# Designing a nanobody against elongation factor P

The target is bacterial elongation factor P, a protein that helps ribosomes through stretches of consecutive prolines. The chain modelled here has this sequence: MYEVGQLKKGMKVQIDGEPYLITDYEFAKPGKGQAIYRMRMKNLITGSNLDRSYRSGDKFDAADTVSKAMEFLYVDGHHFCFMDPDTFENYLAEDEVMGDKKYYLMPNMKVDVLLFGERIIDVQLPPFVVLKIVQSDPGVRGDTATNVTKPAKLENGLEVQVPLFINEGEWIKVDTRTSEYVERVKR

The site is built around a strand, E71 to D76. Beside it lie M83, F88 and N108, also in strands, the short helical residues K102 and Y103, and the loop residues G77, L105, M106, P107, E155 and N156. It offers greasy and aromatic surface, exposed strand backbone, and the negative charges of E71, D76 and E155.

The binder is a nanobody, a single antibody domain that mostly grips through three loops, CDR1, CDR2 and CDR3. Residues are numbered sequentially along each chain. The starting design, the first baseline, is: QVQLQESGGGLVQPGGSLRLSCAASGDFFSIYRVGWYRQAPGHQRELVAVKLSDDRTGYTESVKGRFTISRDNARKMVYLQMNSLKPEDTAVYYCNAIQYLRRGGSYRVYNYWGQGTQVTVSS

A model of the two together, with the target as the first chain:
């Protein structure tokens, strides 16, 4: 439990049961009026920004979050199951938390999860994965001189742009954060 | 694809031992994780023991030193040796297996459960 005057940038608080990170904090005392605390906050579940003002005496619960390494096990409907490698306990992430990250999940992949209580609220993938190109036409340079790359379909179903010299059947390193080609990998 | 059937449950006195067996039928190849869970009346199903294909094992704290999970791939069997049984171990025990299969350009994951076998430790 914090009073508003104890808050500072980088602290995590609950608002209506959801975890927020304080990203900016401003104090103002106009004349004889009460002190006003203006805070910019980021919802750690949705990523949405919130800008609110509070007064002296307003109170906040701490939002205790834990980052933990886990191993991906399986998907069950809209839930993604991860195993704590130390306890072997299972934790579920909802489809909304995973978003496009779900396309990079591989059996036994090690990831970092952000827990709020027992709830997974964020998953951080390894920055790079190696994937096989399953379809890509030969490079063409003719009248498309403005295109120095070409599409390549990967084994996980995603499509990325690759240099013209990359061929179908080759392995490439992909940045899981940008979904962009990084380099060719020998296999 | 894989069907699991437990056996070996029953009534035992405190301090006794039981060995649960889990027979797998179908394709036992590519099973990554085998495990035992238990569920007492009025409680949620809880993990008891797990064995991964790379031989890592784990046990819930209340059974460490008393229970041993093992796997026989040739016979397609998973076992749980339960020693020094306590009334708190009374539950329905379920066998679990997670299978990873590669199909085309992607992996598929299958999670199989048995139907359960009752273990009762008399008070």
């Amino acid at each position: 439990m914090y009073e508003v005057g104890q808050l500072k940038k980088g602290m995590k608080v609950q608002i209506d049961g959801e975890p927020y990170l304080i990203t900016d904090y401003e104090f103002a005392k106009p004349g004889k009026g009460q002190a006003i605390y203006r805070m910019r906050m980021k919802n750690l579940i949705t990523g949405s920004n919130l800008d609110r003002s509070y007064r002296s005496g307003d109170k906040f619960d701490a939002a205790d979050t834990v980052s933990k390494a886990m191993e991906f096990l399986y998907v069950d409907g809209h839930h993604f199951c991860f195993m704590d490698p130390d306890t072997f306990e299972n934790y579920l992430a909802e489809d909304e938390v995973m978003g496009d990250k779900k396309y990079y999940l591989m059996p036994n992949m090690k990831v970092d999860v952000l827990l709020f209580g027992e709830r997974i609220i964020d998953v951080q993938l390894p920055p790079f994965v190696v994937l096989k190109i399953v379809q890509s036409d030969p490079g063409v340079r003719g009248d498309t001189a403005t295109n120095v790359t070409k599409p390549a379909k990967l084994e996980n179903g995603l499509e990325v742009q690759v240099p013209l010299f990359i061929n179908e059947g080759e392995w490439i390193k992909v940045d899981t954060r940008t979904s962009e080609y990084v380099e060719r990998v020998k296999r | 694809q894989v069907q699991l059937q437990e056996s070996g449950g029953g009534l035992v006195q405190p301090g006794g031992s039981l060995r649960l067996s889990c027979a797998a039928s179908g394709d036992f190849f590519s099973i990554y994780r085998v495990g035992w869970y238990r569920q007492a009346p009025g409680h949620q199903r809880e993990l008891v023991a797990v064995k991964l294909s790379d031989d890592r094992t784990g046990y819930t704290e209340s059974v460490k030193g008393r229970f041993t999970i093992s796997r026989d791939n040739a016979r397609k069997m998973v076992y749980l040796q339960m020693n020094s049984l306590k009334p708190e171990d009374t539950a329905v025990y379920y066998c679990n297996a997670i299978q990873y299969l590669r199909r085309g350009g992607s992996y598929r994951v299958y999670n199989y459960w048995g139907q359960g076998t009752q273990v009762t430790v008399s008070s």

All structures and outcomes here were computed, not measured. The model had no dependable placement for the starting design on the target, so its contacts are unknown. Each trial changed the current baseline, and a mutation was carried forward only if the design improved.

## Trial 1: V50I + N111W

V50 is in CDR2 and N111 is near the end of CDR3. V50I adds a little greasy bulk, while N111W swaps a small polar side chain for a large aromatic one. What either original residue touched could not be said.

The pair was less likely to bind, by the model, and the baseline stayed. The variant had no trustworthy placement either, so contacts cannot explain the drop or divide it between the two mutations.

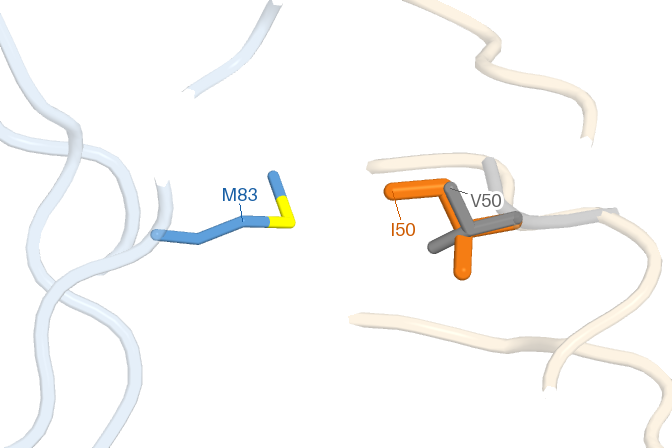
V50I near the target's M83, with the old side chain in gray, the new one in orange and the target's residues in blue; the old binder is laid onto the new pose. Only one of the repeated predictions is pictured each time, with dashes for its possible hydrogen bonds; the text goes by what most predictions agree on, which may be fewer bonds.

## Trial 2: V50I + Y107A

V50I came again, this time with Y107A in CDR3, which cuts a large aromatic side chain down to a single methyl group. The baseline's contacts at both positions were still undefined.

This version underperformed the baseline in silico and was dropped. With no reliable pose before or after, the cause stays open. V50I had now appeared in two different pairs, and neither isolates its effect.

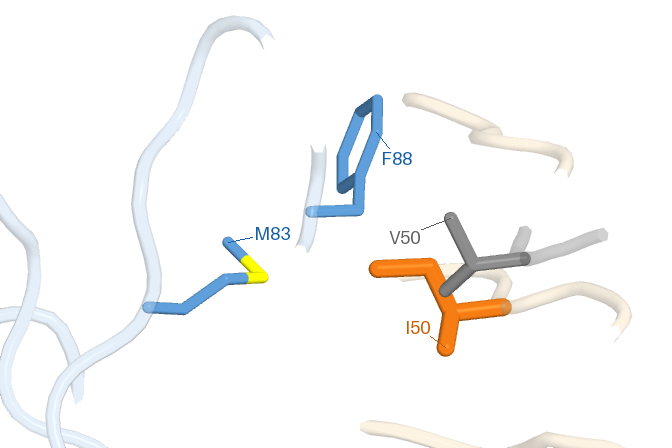
V50I, with the target's M83 and F88.

## Trial 3: V50L + G58T

Here V50 became leucine, another greasy residue, and G58, also in CDR2, became threonine. The second mutation gives a side chain to a position that had none, which usually makes the backbone less flexible. Neither original residue had a known partner.

The model again favored the baseline, which was kept. It did not settle on a placement for the variant, so there are no contacts from which to draw a reason.

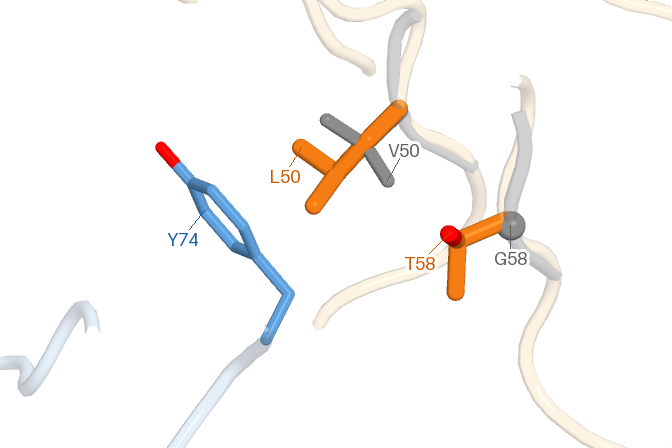
V50L and G58T, with the target's Y74 and the old binder laid onto the new pose.

## Trial 4: Y100S + R102L

Both mutations are in CDR3. Y100S replaces an aromatic ring with a small polar group, and R102L replaces a positive charge with a greasy side chain. The roles of Y100 and R102 in the baseline were unknown.

The double mutant was predicted to be a poorer binder, and the baseline held. The site does carry negative charge, so losing an arginine could matter, but no dependable contact shows that it did.

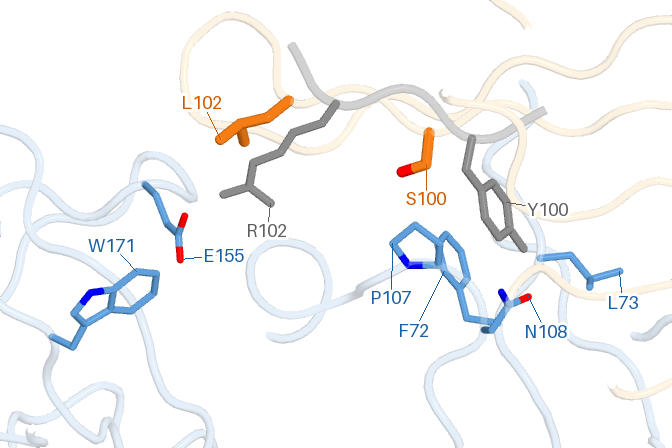
Y100S and R102L, with the target's F72, L73, P107, N108, E155 and W171.

## Trial 5: R56Y + N111Q

R56Y, in CDR2, trades a positive charge for a neutral aromatic ring. N111Q, in CDR3, only lengthens a polar side chain. The baseline's partners at these positions could not be read.

In silico, the change made the design worse, and it was not carried forward. R56Y is the more drastic swap chemically, but that alone does not show it was to blame.

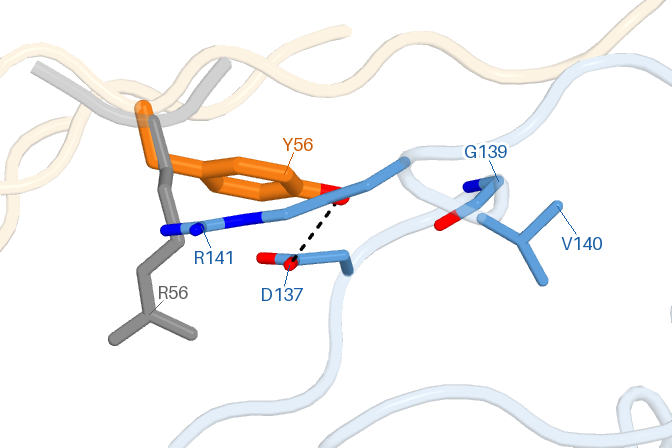
R56Y, with the target's D137, G139, V140 and R141 and the old binder laid onto the new pose.

## Trial 6: I98A + S106G

I98A trims a greasy side chain in CDR3, and S106G removes a small polar one further along the same loop. As before, the original contacts were undefined.

The model rated the trimmed loop less likely to bind, so the baseline remained. Both mutations remove side-chain surface, which might cost contact, but without a settled pose this is only a possibility.

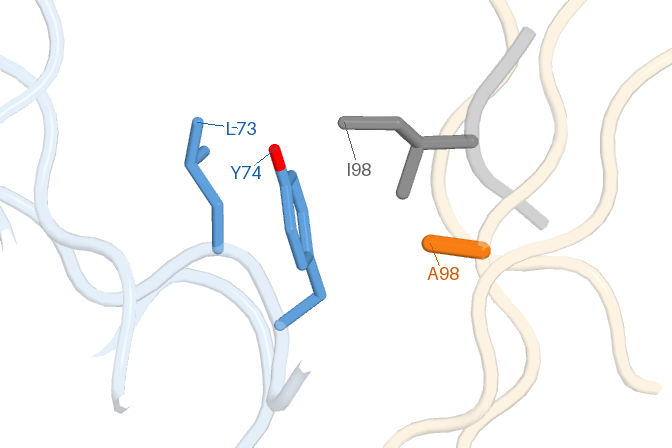
I98A, with the target's L73 and Y74.

## Trial 7: R102K + V109G

R102K keeps the positive charge on a different side chain. V109G strips CDR3 position 109 of its greasy side chain altogether. Neither starting residue had a known contact.

This design outperformed the baseline in silico and became the new baseline. It also came with a placement clear enough to read. K102 of the binder had no lasting contact with the target, while G109 lay lightly against L73, Y74 and V75. Less bulk at 109 may have helped the loop fit, but the two mutations were not tested apart.

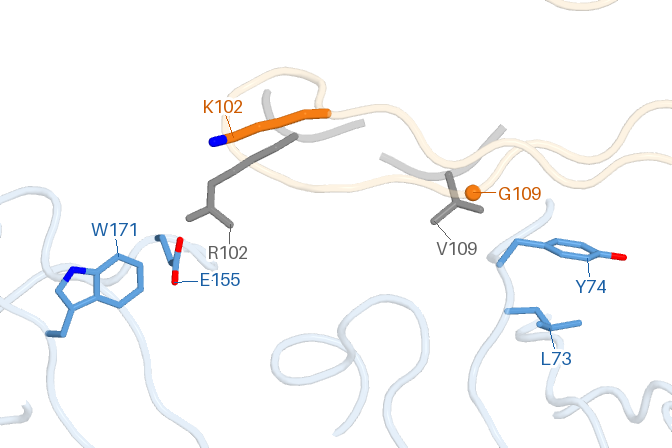
R102K and V109G, with the target's L73, Y74, E155 and W171.

## Trial 8: L52N + G105A

In the new baseline, L52 of CDR2 packed against the target's M83 and F88, and G105 of CDR3 made slight contact with E155. L52N puts a polar side chain in the greasy spot, and G105A adds a methyl group.

The predicted loss was large, and the baseline was kept. The variant no longer had a dependable pose. A likely reason is that asparagine is a poor match for M83 and F88, though G105A may have contributed.

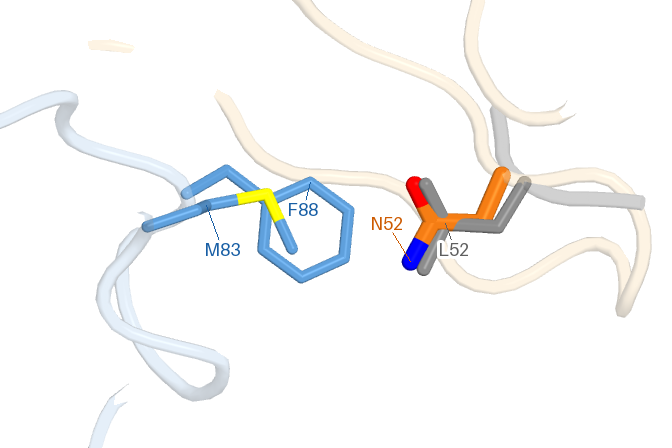
L52N, with the target's M83 and F88.

## Trial 9: R33N + G109I

R33, in CDR1, packed against M83 and hydrogen-bonded to N90. G109 had only its light contact with the strand. R33N shortens the side chain and removes its charge, while G109I adds greasy bulk.

The result was essentially level with the baseline, which stayed in place. The binder shifted: N33 hydrogen-bonded to N108, and I109 packed against F72, M106 and P107. Y32, however, lost its hydrogen bond to E71 and its packing on N108, and L52 lost M83. The new contacts may roughly have paid for the lost ones.

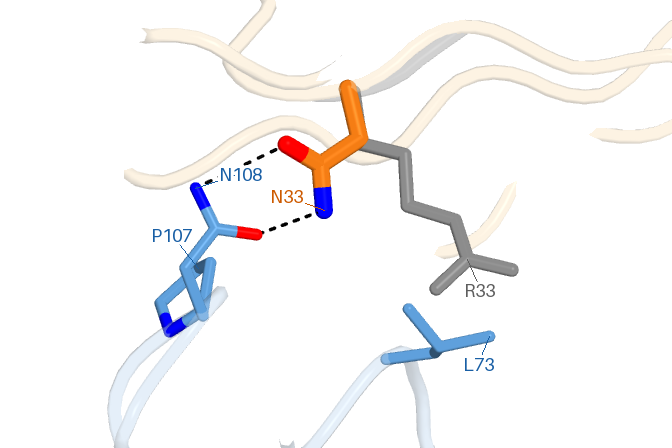
R33N, with the target's L73, P107 and N108 and the old binder laid onto the new pose.

## Trial 10: R33Q + Y110Q

The baseline's R33 still packed on M83 and hydrogen-bonded to N90, and Y110 in CDR3 lightly met Y74. Both became glutamine, which is polar and uncharged.

This pair was less likely to bind, by the model, and was set aside. Q33 gained a hydrogen bond to N108, S53 formed new ones there too, and the binder's K102 bonded to the backbone of E155. But Q110 had no lasting contact, Y32 lost E71 and N108, and L52 lost F88. The added polar contacts perhaps did not make up for the lost packing.

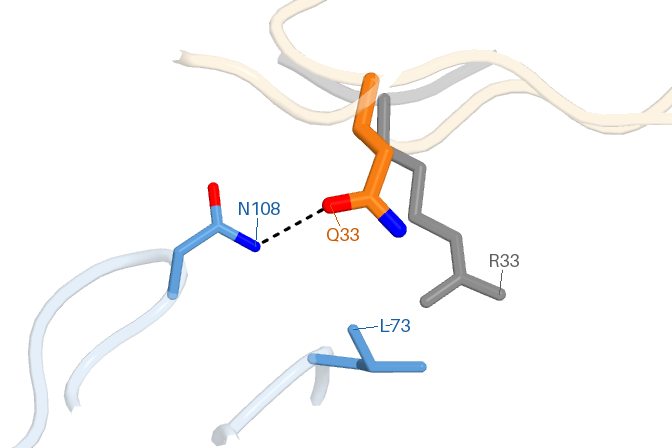
R33Q, with the target's L73 and N108 and the old binder laid onto the new pose.

## Trial 11: Y32I + G105S

Y32, in CDR1, hydrogen-bonded to E71 and packed on N108. G105 made slight contact with E155. Y32I removes the hydroxyl and the ring, and G105S adds a small polar side chain.

The model preferred the baseline, and neither mutation was kept. No reliable pose came back for the variant. Isoleucine's side chain cannot hydrogen-bond to E71, which may have been a cost here, but G105S cannot be ruled out.

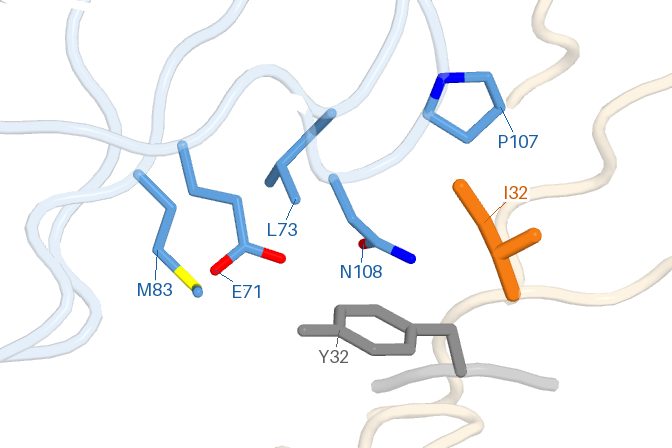
Y32I, with the target's E71, L73, M83, P107 and N108.

## Trial 12: R56Y + S106A

With a readable baseline, R56 could be seen forming a salt bridge with E71 and packing on F88. S106 lightly touched E155. R56Y brings back the neutral aromatic swap, and S106A removes a hydroxyl.

The design fell far behind the baseline in silico, and its placement became undependable. Tyrosine carries no positive charge to pair with E71, the likeliest reason, although the mutations came together.

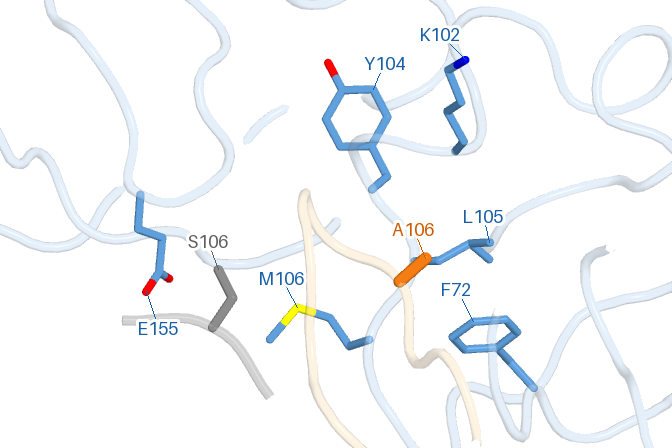
S106A, with the target's F72, K102, Y104, L105, M106 and E155 and the variant laid onto the earlier design's pose.

## Trial 13: V50N + T57W

V50 packed on F88, and T57, also in CDR2, lightly met the same residue. V50N makes the first position polar, and T57W puts a very large aromatic side chain at the second.

The drop was again large, and the baseline was unchanged. The pose was lost, so no new contacts can be described. Polar asparagine probably suits F88 less well than valine does; the bulk of W57 is another possible cause.

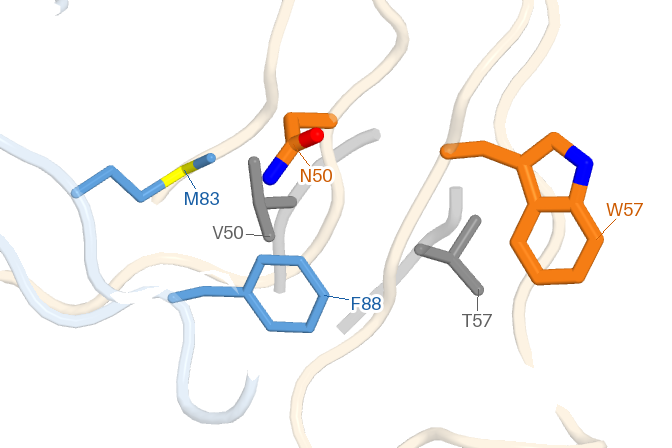
V50N and T57W, with the target's M83 and F88.

## Trial 14: Y100T + S106L

Y100 was well connected: it hydrogen-bonded to the backbone of F72 and L73 and to N108, and packed on L73 and P107. S106 only brushed E155. Y100T gives up the ring, and S106L adds a greasy side chain.

The model rated this pair more likely to bind, making it the new baseline. T100 kept only light contact with L73 and Y74, but L106 packed on the target's K102 and Y103. The backbones of Y107 and G109 both formed hydrogen bonds with the backbone of V75, and Y107 packed on M106. Contacts from Y32 to E71, R33 to M83 and L47 to F88 were lost. L106's greasy contact may have helped, but the pair hides each share.

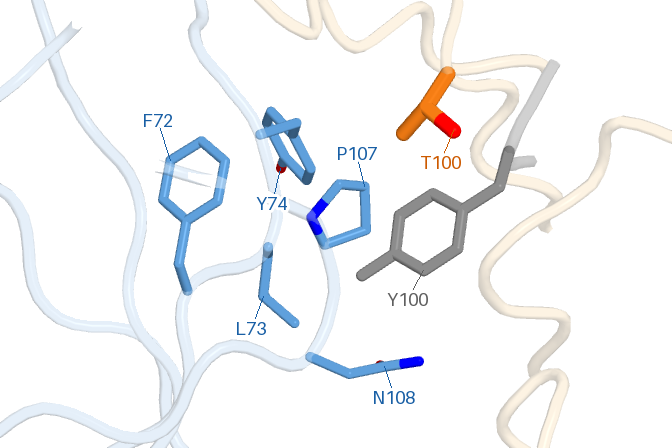
Y100T, with the target's F72, L73, Y74, P107 and N108.

## Trial 15: T57V + Y107L

T57 still lightly met F88. Y107 joined its backbone to that of V75 and packed on M106 and P107. T57V swaps a hydroxyl for a methyl group, and Y107L replaces the aromatic ring with a smaller greasy side chain.

The variant was predicted to bind less well, and the baseline stood. V57 kept the light contact, and L107 kept the backbone bond and P107 but lost M106. L106 also let go of Y103, while Y32 regained E71 and L47 regained F88. The smaller side chain at 107 may explain part of the drop.

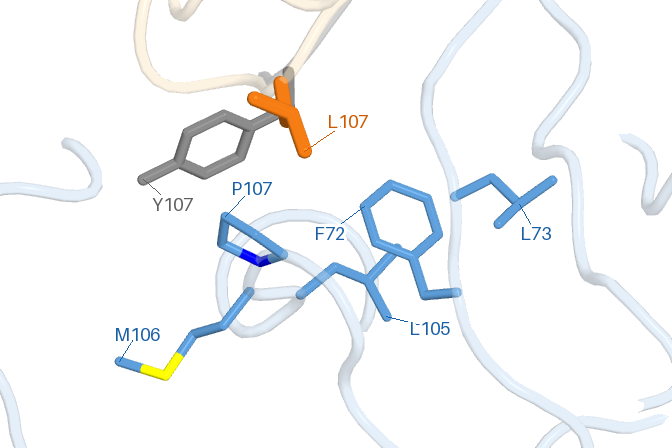
Y107L, with the target's F72, L73, L105, M106 and P107.

## Trial 16: Y32T + G109L

In this baseline Y32 packed on L73 and N108 and hydrogen-bonded to N108, while G109 held its backbone bond to V75. Y32T removes the ring, and G109L adds a bulky greasy side chain.

The outcome was far worse in the model's ranking, with no dependable pose, so the baseline remained. Leucine's bulk may be hard to fit where G109 meets the strand, but the loss of Y32's ring could also have counted.

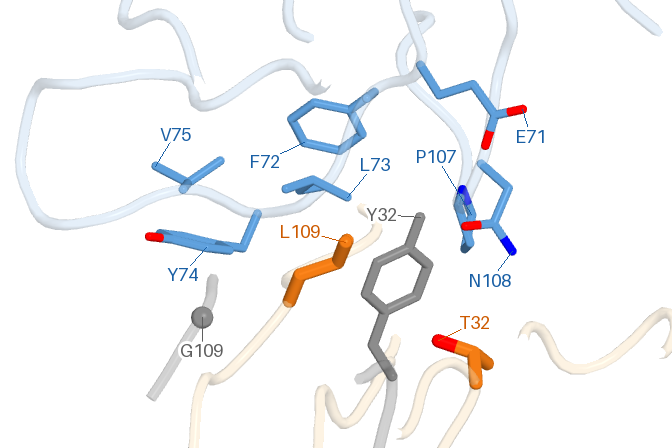
Y32T and G109L, with the target's E71, F72, L73, Y74, V75, P107 and N108.

## Trial 17: Y32S + R33Y

Y32 had the same contacts with L73 and N108, and R33 hydrogen-bonded to N90. Y32S leaves a small polar side chain, while R33Y puts an aromatic ring one position along.

This design outperformed the baseline in silico and replaced it. S32 had no lasting contact. Y33 hydrogen-bonded to the backbone of L73 and packed on L73 and Y74. The ring at 33 probably suits that greasy, aromatic surface, though its effect was not separated from that of Y32S.

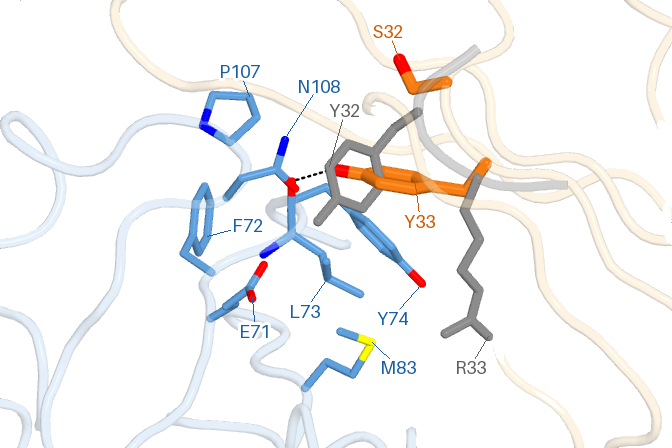
Y32S and R33Y, with the target's E71, F72, L73, Y74, M83, P107 and N108.

## The final design

The product of trial 17 was the best overall, ranked far above the starting design and with a confident predicted interface. It carries Y32S, R33Y, Y100T, R102K, S106L and V109G: QVQLQESGGGLVQPGGSLRLSCAASGDFFSISYVGWYRQAPGHQRELVAVKLSDDRTGYTESVKGRFTISRDNARKMVYLQMNSLKPEDTAVYYCNAIQTLKRGGLYRGYNYWGQGTQVTVSS

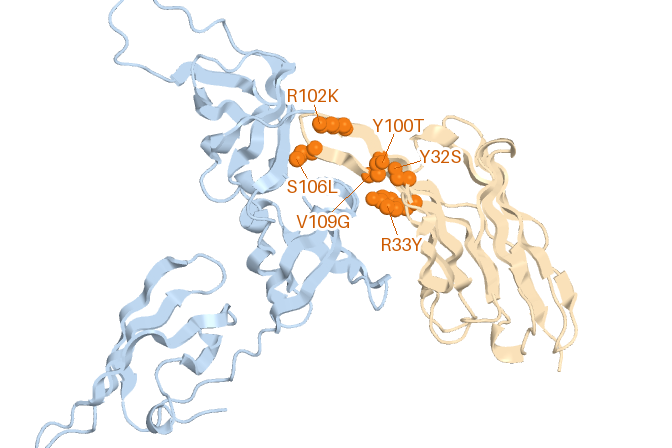
The whole final complex, with the target in pale blue, the binder in pale orange and the side chains that differ from the start as orange spheres.

## What this target wants from a binder

The predictions favor a CDR3 that runs its backbone along the target's strand. Y107 and G109 both pair with the backbone of V75. Position 107 seems to want a large aromatic side chain, which also packs on M106 and P107; alanine and leucine each appeared in weaker pairs. Glycine looks safest at 109: isoleucine came out level in a shifted pose, and leucine was in a pair that failed badly.

CDR2 should offer a greasy face to M83 and F88. L52 and V50 supply it, helped by L47 from the framework. Asparagine at 50 or 52 came with large losses, and even isoleucine or leucine at 50 never appeared in a better design. Next to this face, position 56 needs a positive charge for E71; tyrosine there was in a losing pair twice.

Position 33 favors an aromatic side chain that can reach L73 and Y74, and position 106 a greasy one for the target's K102 and Y103. I98 packs on Y74, and trimming it was part of a losing pair. S53, bonded to N108, and R108, whose side chain bonds to the backbone of G77, were never varied, but their contacts are reasons to keep them.

Positions 32 and 100 show that a well-connected tyrosine can be given up when the neighboring loop finds better contacts. What to avoid, by these predictions, is polar side chains against M83 and F88, loss of the charge facing E71, and bulk where CDR3 meets V75. Because every trial changed two residues, these are well-supported guesses rather than isolated effects.